Mutating a minibinder against an Arf-GAP domain-containing protein

The starting design is a 63-residue minibinder: MYKMNKAILDDGRFDVDALKQEFIDMGAEDPYLFLIIESVLRDPANDKDKVQILKEEWEAANN

Its target is a eumetazoan Arf-GAP domain-containing protein, possibly just one domain of it: MSSRADKAAKGQKDKHHAILRELVQEPTNKTCAECLAKGPRWSSWSLGVFVCIRCAGIHRNLGVHISKMKSIDLDSWTPEQLQNVLRWGNKRAAEYYECYLPKDFTRPQATHALEAFIRNKYEKKLYIKKDGEPPENPQSKVDRLKNDSREDKEKEKKTTSTASRQRRAEKKVDLSK

Predicted starting complex, target first:
């Protein structure tokens, strides 16, 4: 058999797939983020949602600048992609992207209507909370709250480069868990 | 099983058009589903498990 590197790469792939399989069993991830079909096996790792194969096709048609699709079962995932779906999930994505959907909104079932709904949600962003920000890990949110309380806003944009070093450290800790 | 043989070319690769026709025969009319099928099967590896997984996912999404 080839090398220990090949065996280690296979072991990491199996570990990441096991995490994804557990994640899709959480109650809000058990149904497609778009049409509520049971047992989604596809994910937009860039948006952090789990969707059925029909809605995955619609997402693929949006283009990679809006949604980047992978199969939970058939594709390899990087740590960054896995961390993003761990951060989001269908519940948090709905809280952000569907903030202004009417309470009695009925999800479309026909493919063309689903495509329009999905574009309105992620491309046109018609339902997002316009004053809100996407979910973040707790450390980054603390840093931003400090900046908001200072209000002296425009002069401190050049300090954002230090945030990338902290972001790397947080990512390393999350993966080790 | 012998439907899978008709979708496999003589050199062992998948006939993507024949696989699309199998999904059409199962009632699939969704053009975006075929984007997914093509992307999964573009890999030249002959993997019957991938086709079965895609069929099961399609049936689950349409129930």
């Amino acid at each position: 058999m080839s090398s220990r590197a090949d065996k280690a790469a296979k072991g990491q792939k199996d570990k990441h797939h096991a995490i994804l399989r557990e994640l899709v069993q959480e109650p809000t991830n058990k149904t497609c983020a778009e049409c509520l079909a049971k047992g989604p096996r596809w994910s937009s790792w860039s948006l952090g949602v789990f969707v059925c194969i029909r809605c995955a096709g619609i997402h693929r048609n949006l283009g990679v600048h809006i949604s980047k699709m992978k199969s939970i079962d058939l594709d390899s995932w990087t740590p960054e992609q896995l961390q993003n779906v761990l951060r989001w999930g269908n519940k948090r994505a709905a809280e952000y992207y569907e903030c202004y959907l009417p309470k009695d909104f009925t999800r479309p079932q026909a493919t063309h209507a689903l495509e329009a709904f999905i574009r309105n949600k992620y491309e046109k962003k018609l339902y997002i909370k316009k004053d809100g920000e996407p979910p973040e890990n707790p450390q980054s949110k603390v840093d931003r709250l400090k900046n908001d309380s200072r209000e002296d806003k425009e002069k401190e944009k050049k300090t954002t480069s230090t945030a990338s070093r902290q972001r790397r450290a947080e990512k390393k800790v999350d993966l080790s868990k | 099983m012998y439907k899978m043989n008709k979708a496999i070319l003589d050199d062992g690769r998948f006939d993507v058009d024949a696989l699309k026709q199998e999904f059409i025969d199962m009632g699939a009319e969704d053009p975006y589903l075929f984007l997914i099928i093509e992307s999964v099967l573009r890999d030249p590896a002959n993997d019957k498990d991938k086709v079965q997984i895609l069929k099961e996912e399609w049936e689950a999404a349409n129930n």

The binder sits on the target mainly through helices 2 and 3. From helix 2, Tyr32, Leu33, Ile36 and Val40 cover a surface that includes the target's Trp42, Ile53, Gly57 and Leu74. Helix 3 sets Glu57 beside target Arg41 and Ala61 beside target Cys52, while Asp30 reaches from a loop to target Arg54.

All structures and outcomes here are computed, so each verdict on binding is a prediction from a modelled interface rather than a measurement. Mutations are always in the binder, and each step is made on and compared with the current lead, initially the starting design.

1. D30S and L35M change Asp30, which forms a salt bridge with target Arg54 and a hydrogen bond with target Thr111, and Leu35, which has no consistent partner. Predicted binding is reduced. The variant cannot be placed reliably, so blaming the missing aspartate is only a guess.

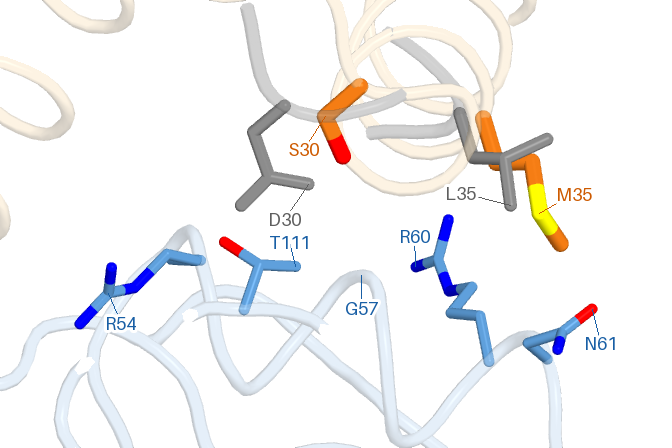
D30S and L35M near target Arg54, Gly57 and Thr111, with old side chains gray, new ones orange and target residues blue. These views use one predicted model apiece and draw its polar contacts as dashes; the description keeps to bonds found in a majority of the models.

2. E57N and A61N alter helix 3. Glu57 touches the target's Arg41 and Ile53, hydrogen-bonds to its Trp42 and lies near its negative Asp73; Ala61 rests against target Cys52 and Arg54. The modelled interface improves greatly, and this becomes the current lead. Asn57 hydrogen-bonds to both Trp42 and Asp73, while binder Asn61 bonds to the backbone of target Lys38, Gly39 and Ile53. Relief of charge repulsion and the new backbone bonds could both contribute.

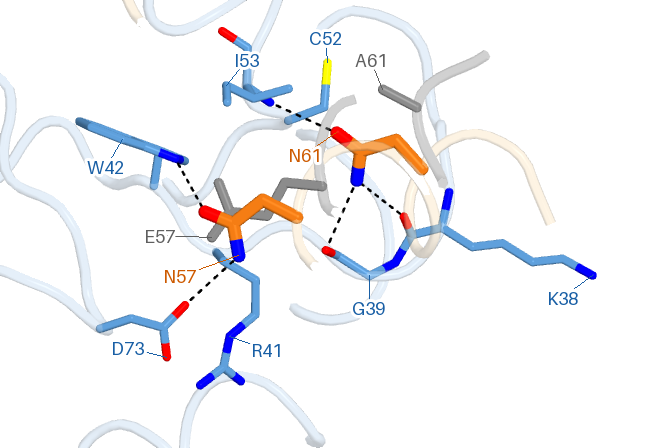
E57N and A61N with target Lys38, Gly39, Trp42, Ile53 and Asp73.

3. I36E comes with K48R. Ile36 nestles among target Trp42, Ile53, Ala56, Gly57 and Arg60, and Lys48 hydrogen-bonds to the backbone of target Asp73. Predicted binding is sharply reduced, with no dependable placement. Burying a carboxylate in that largely nonpolar patch is the likelier problem.

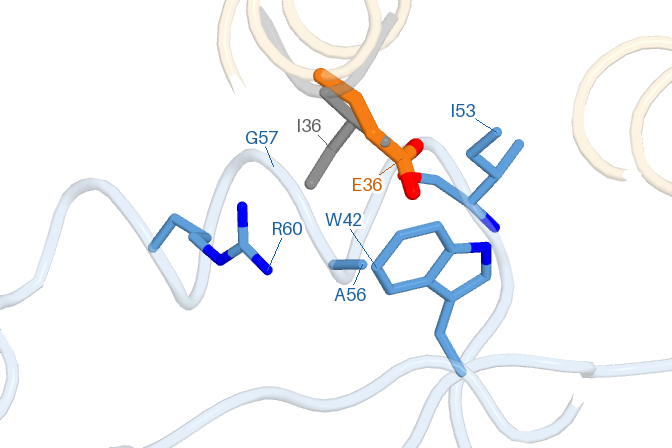
I36E overlaid on the earlier pose, among target Trp42, Ile53 and Arg60.

4. L54W enlarges a residue that grazes target Trp42 and Ile53, and N57M replaces the amide bonded to target Trp42 and Asp73. The modelled interface deteriorates badly. No trustworthy pose emerges, but methionine cannot reproduce those hydrogen bonds, and tryptophan may crowd the site.

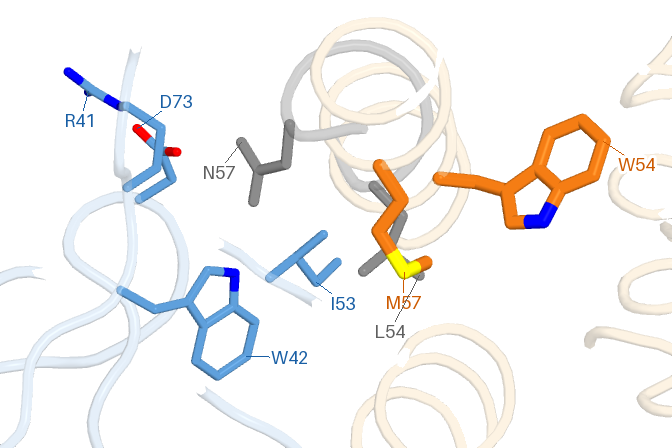
L54W and N57M overlaid on the earlier pose, beside target Trp42, Ile53 and Asp73.

5. Y32N and L35D change helix 2. Tyr32 lies across target Gly57, Ile58 and Thr111 and hydrogen-bonds to target Asn61 and Glu115; Leu35 just brushes Gly57. Predicted binding is much reduced. Asn32 reaches only Gly57 and Ile58, Asp35 finds no stable partner, and several polar contacts elsewhere disappear. Losing the ring's broad coverage probably matters.

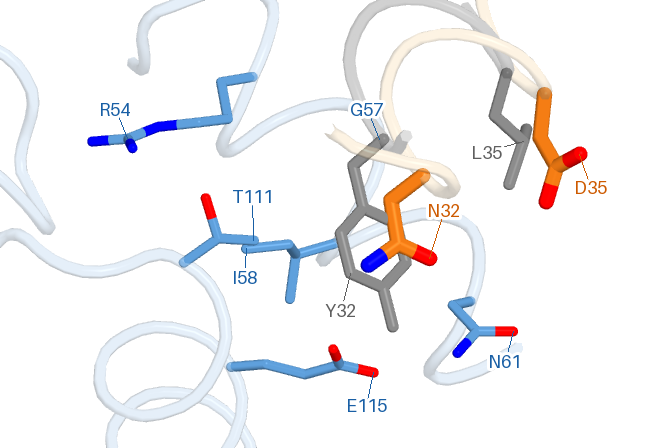
Y32N and L35D with target Gly57, Ile58, Asn61 and Glu115.

6. I53M changes a residue resting on target Asp73 and Leu74, while N61Q lengthens the amide that bonds to the target backbone. The modelled interface deteriorates. Met53 keeps both neighbours, but Gln61 retains only its contact with target Cys52, and binder Asn57 loses its bond to target Trp42. Glutamine may be too long to align with the backbone.

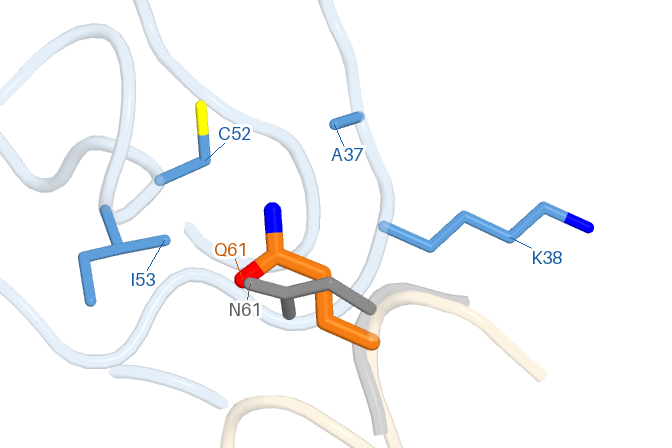
N61Q near target Lys38, Cys52 and Ile53, with the old binder overlaid on the new pose.

7. D30N neutralizes the partner of target Arg54, and Y32T replaces the ring that spans target Gly57, Ile58 and Glu115. The result is a large reduction in predicted binding. The pose is uncertain, plausibly because two neighbouring supports are weakened together.

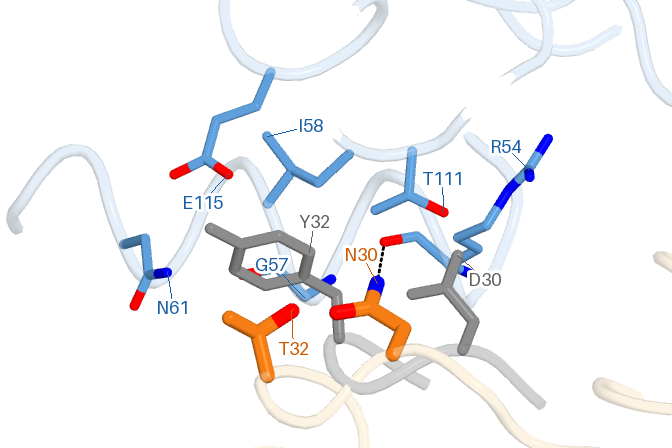
D30N and Y32T with target Arg54, Gly57, Thr111 and Glu115.

8. L35I reshapes the light contact with target Gly57, and S39E replaces a serine hydrogen-bonded to target Arg60. Predicted binding is improved, and both mutations enter the current lead. Glu39 lies against Arg60 and forms a salt bridge, while Ile35 only skims Gly57 and Arg60. The charge pair seems the likelier benefit, although binder Ile36 loses Arg60 and Tyr32 loses its bond to target Asn61.

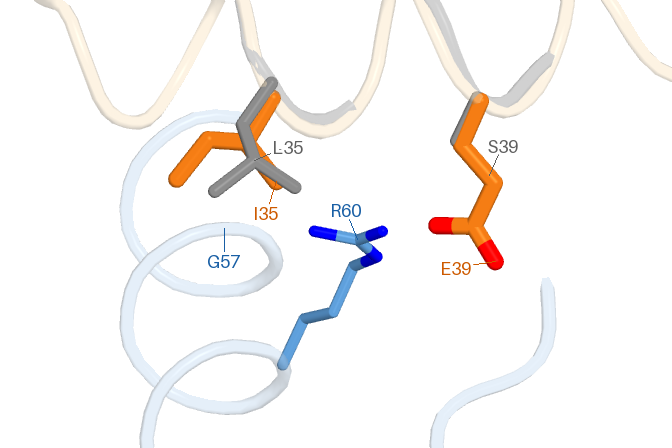
L35I and S39E beside target Gly57 and Arg60.

9. I35L restores leucine where isoleucine skims target Gly57 and Arg60; D47R reverses a helix 3 charge with no regular target contact. The modelled interface improves, making this the current lead. Leu35 now leans on Arg60, and the two contacts lost in step 8 return, though binder Asp30 loses its salt bridge. Better helix 2 packing may be responsible. Arg47 has no steady partner, so contacts cannot explain any part it plays.

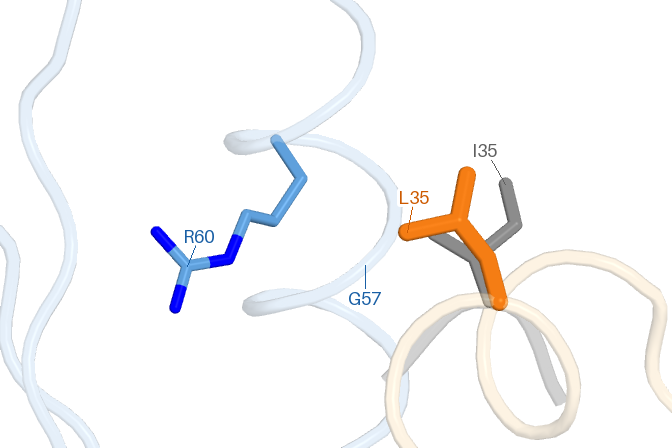
I35L beside target Gly57 and Arg60.

10. I36M changes the residue seated between target Trp42 and Arg60, and N61D turns the backbone-binding amide into an acid. Predicted binding is strongly reduced. Met36 keeps the same neighbours, but Asp61 loses the bonds to target Lys38 and Gly39, retaining the one to target Ile53. Aspartate's lack of a side-chain donor is a reasonable explanation, though methionine may also fit less well.

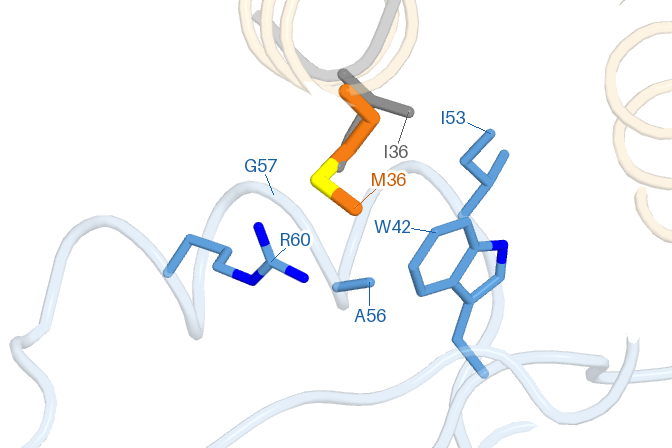
I36M among target Trp42, Ile53, Ala56, Gly57 and Arg60.

11. Y32F removes the hydroxyl bonded to target Asn61 and Glu115, and I36L moves a branch within the patch around target Trp42 and Ile53. The modelled interface deteriorates. Phe32 keeps most of its packing without the hydrogen bonds; Leu36 keeps its neighbours, but binder Leu35 and Val40 lose target Arg60 and Leu74, respectively. Either the hydroxyl or isoleucine's shape could matter.

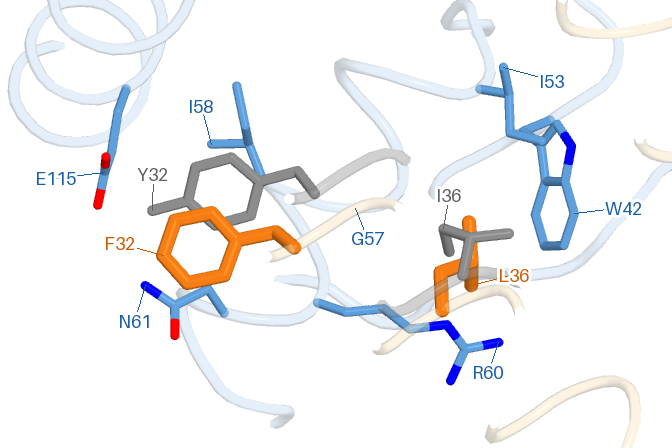
Y32F and I36L with target Trp42, Ile53, Asn61 and Glu115.

12. I53V trims the side chain on target Asp73 and Leu74, and A60P replaces an alanine lightly touching target Lys38 and Gly39. Predicted binding is greatly reduced. Val53 holds its contacts, but the binder shifts and its Asn61 loses all its bonds to the target backbone. Proline probably distorts the end of helix 3.

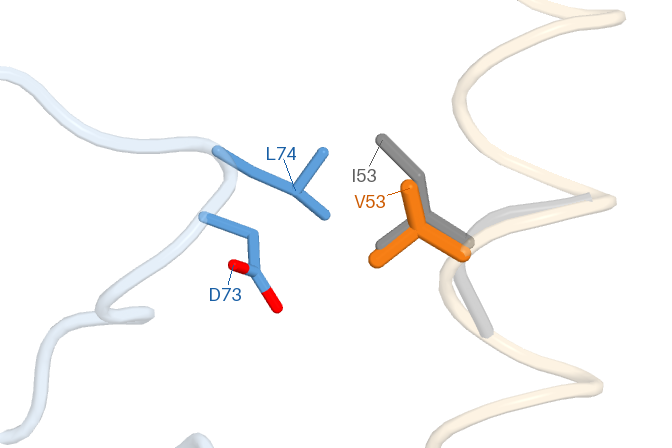
I53V beside target Asp73 and Leu74.

13. D30E extends the loop residue touching target Arg54 and Thr111, while I53V again shortens the contact with target Asp73 and Leu74. The modelled interface deteriorates severely, leaving no credible pose to explain why. Since both Val53 variants fare poorly, proline may not deserve all the blame in step 12.

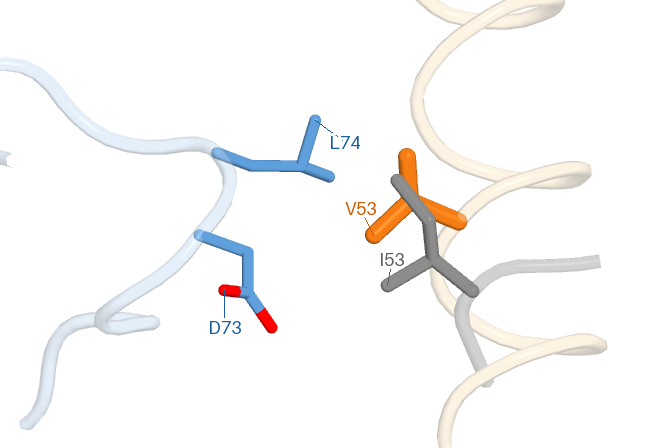
I53V with target Asp73 and Leu74.

14. K50S shortens a lysine in glancing contact with target Leu74, and N57D charges the residue bonded to target Trp42 and Asp73. Predicted binding is reduced. Asp57 keeps the Trp42 bond but loses the one to Asp73, while Ser50 remains marginal. As in step 2, an acid facing Asp73 appears unfavorable.

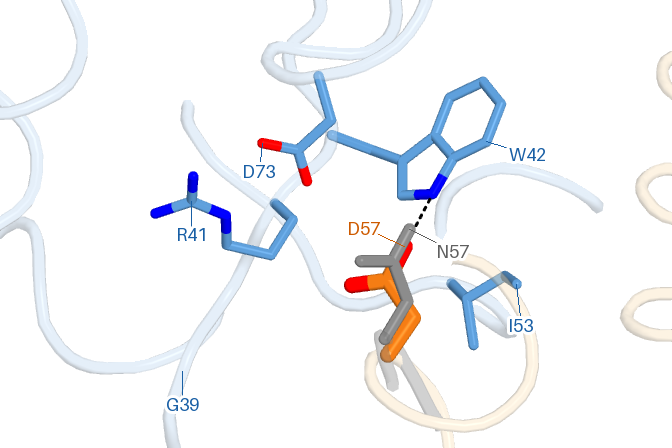
N57D with target Arg41, Trp42, Ile53 and Asp73.

15. L33Y and K50Y put tyrosines where leucine presses on target Ile53 and lysine brushes target Leu74. A large deterioration of the modelled interface follows. Without a reliable placement the cause is unclear, though position 33 may lack room for a ring.

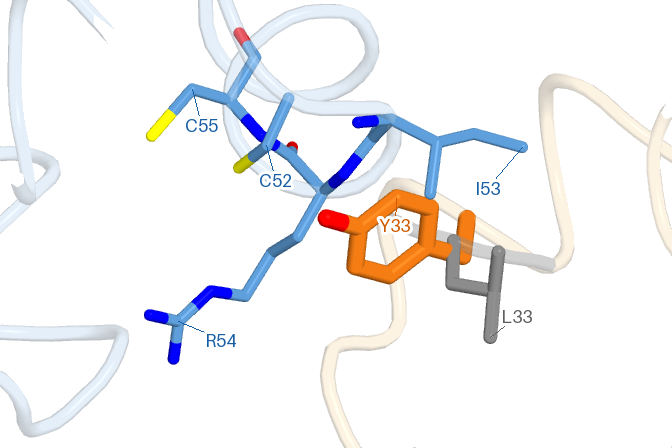
L33Y overlaid on the earlier pose, near target Cys52, Ile53 and Arg54.

16. V40A shrinks a residue covering target Trp42 and Leu74, and N61Y exchanges the backbone-binding amide for a ring. Predicted binding is reduced. The binder shifts, with Ala40 hardly reaching its neighbours. Tyr61 meets target Ala37 and Cys52 and bonds to target Arg54, and binder Asp30 regains its salt bridge. These gains apparently cannot offset the lost packing and backbone bonds.

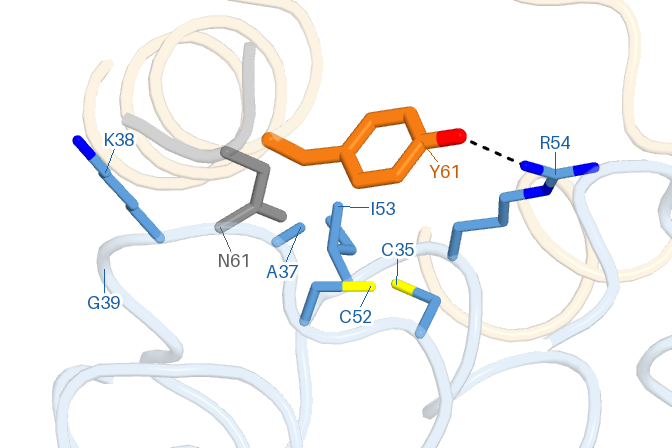
N61Y with target Ala37, Lys38, Gly39, Cys52 and Arg54.

17. Y32K replaces the ring next to target Glu115, and N57E puts glutamate back at the position bonded to target Trp42 and Asp73. The modelled interface deteriorates markedly, and no convincing pose remains. Lost aromatic packing and renewed repulsion from Asp73 are both plausible causes.

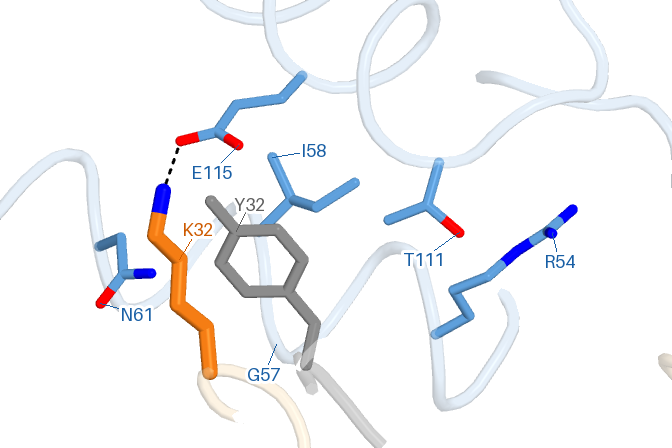
Y32K with target Gly57, Ile58, Asn61 and Glu115.

18. D30S shortens the residue against target Arg54 and Thr111, and N61I replaces the amide bonded to target Lys38, Gly39 and Ile53. Predicted binding is reduced. Ser30 scarcely reaches its partners, and Ile61 touches target Ala37 and Cys52 without hydrogen bonds. Nonpolar contact seems a poor substitute here, although D30S also appeared in the setback of step 1.

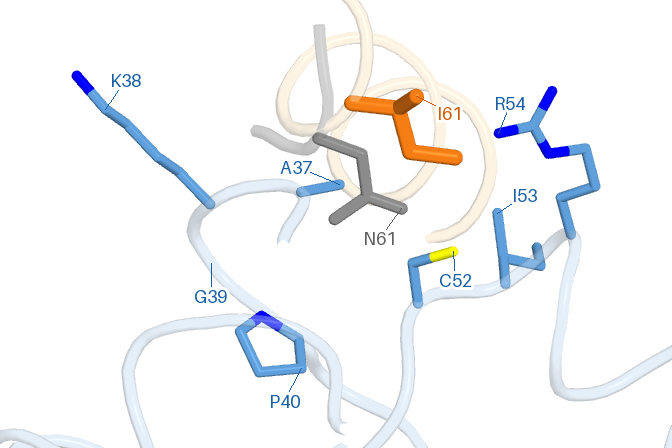
N61I with target Ala37, Lys38, Gly39, Cys52 and Ile53.

The best design overall comes from step 9 and carries S39E, D47R, E57N and A61N, with position 35 back to leucine. Its predicted binding is greatly improved over the start, and its interface is modelled with confidence.

Its sequence is: MYKMNKAILDDGRFDVDALKQEFIDMGAEDPYLFLIIEEVLRDPANRKDKVQILKENWEANNN

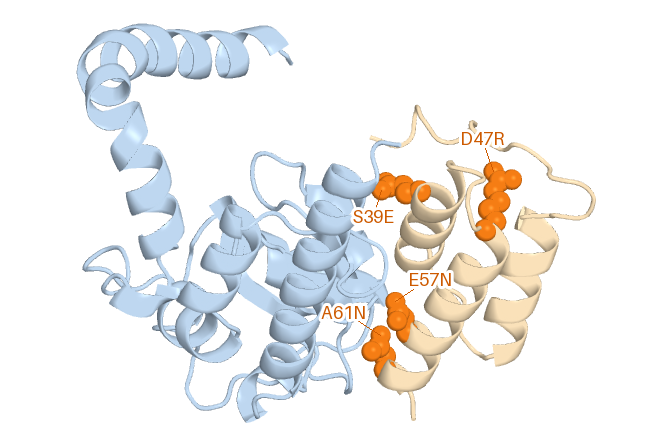
The whole final complex, with the target pale blue, the binder pale orange and side chains that differ from the start as orange spheres.

Because mutations came in pairs, what this target wants at any one position remains an inference. On binder helix 2, the predictions favor Tyr32, with a ring for packing and a hydroxyl for target Asn61 and Glu115, alongside aliphatic Leu33, Leu35, Ile36 and Val40. An acid at binder position 39 complements target Arg60, and the loop's Asp30 suits target Arg54 and Thr111.

On helix 3, they favor isoleucine at 53 against target Leu74, and short, neutral amides at 57 and 61: the first for target Trp42 and Asp73, the second for the backbone of target Lys38, Gly39 and Ile53. They argue against acids at binder positions 36, 57 and 61, longer or nonpolar replacements for either asparagine, bulky rings at 33 or 54, proline at 60, and giving up the tyrosine at 32.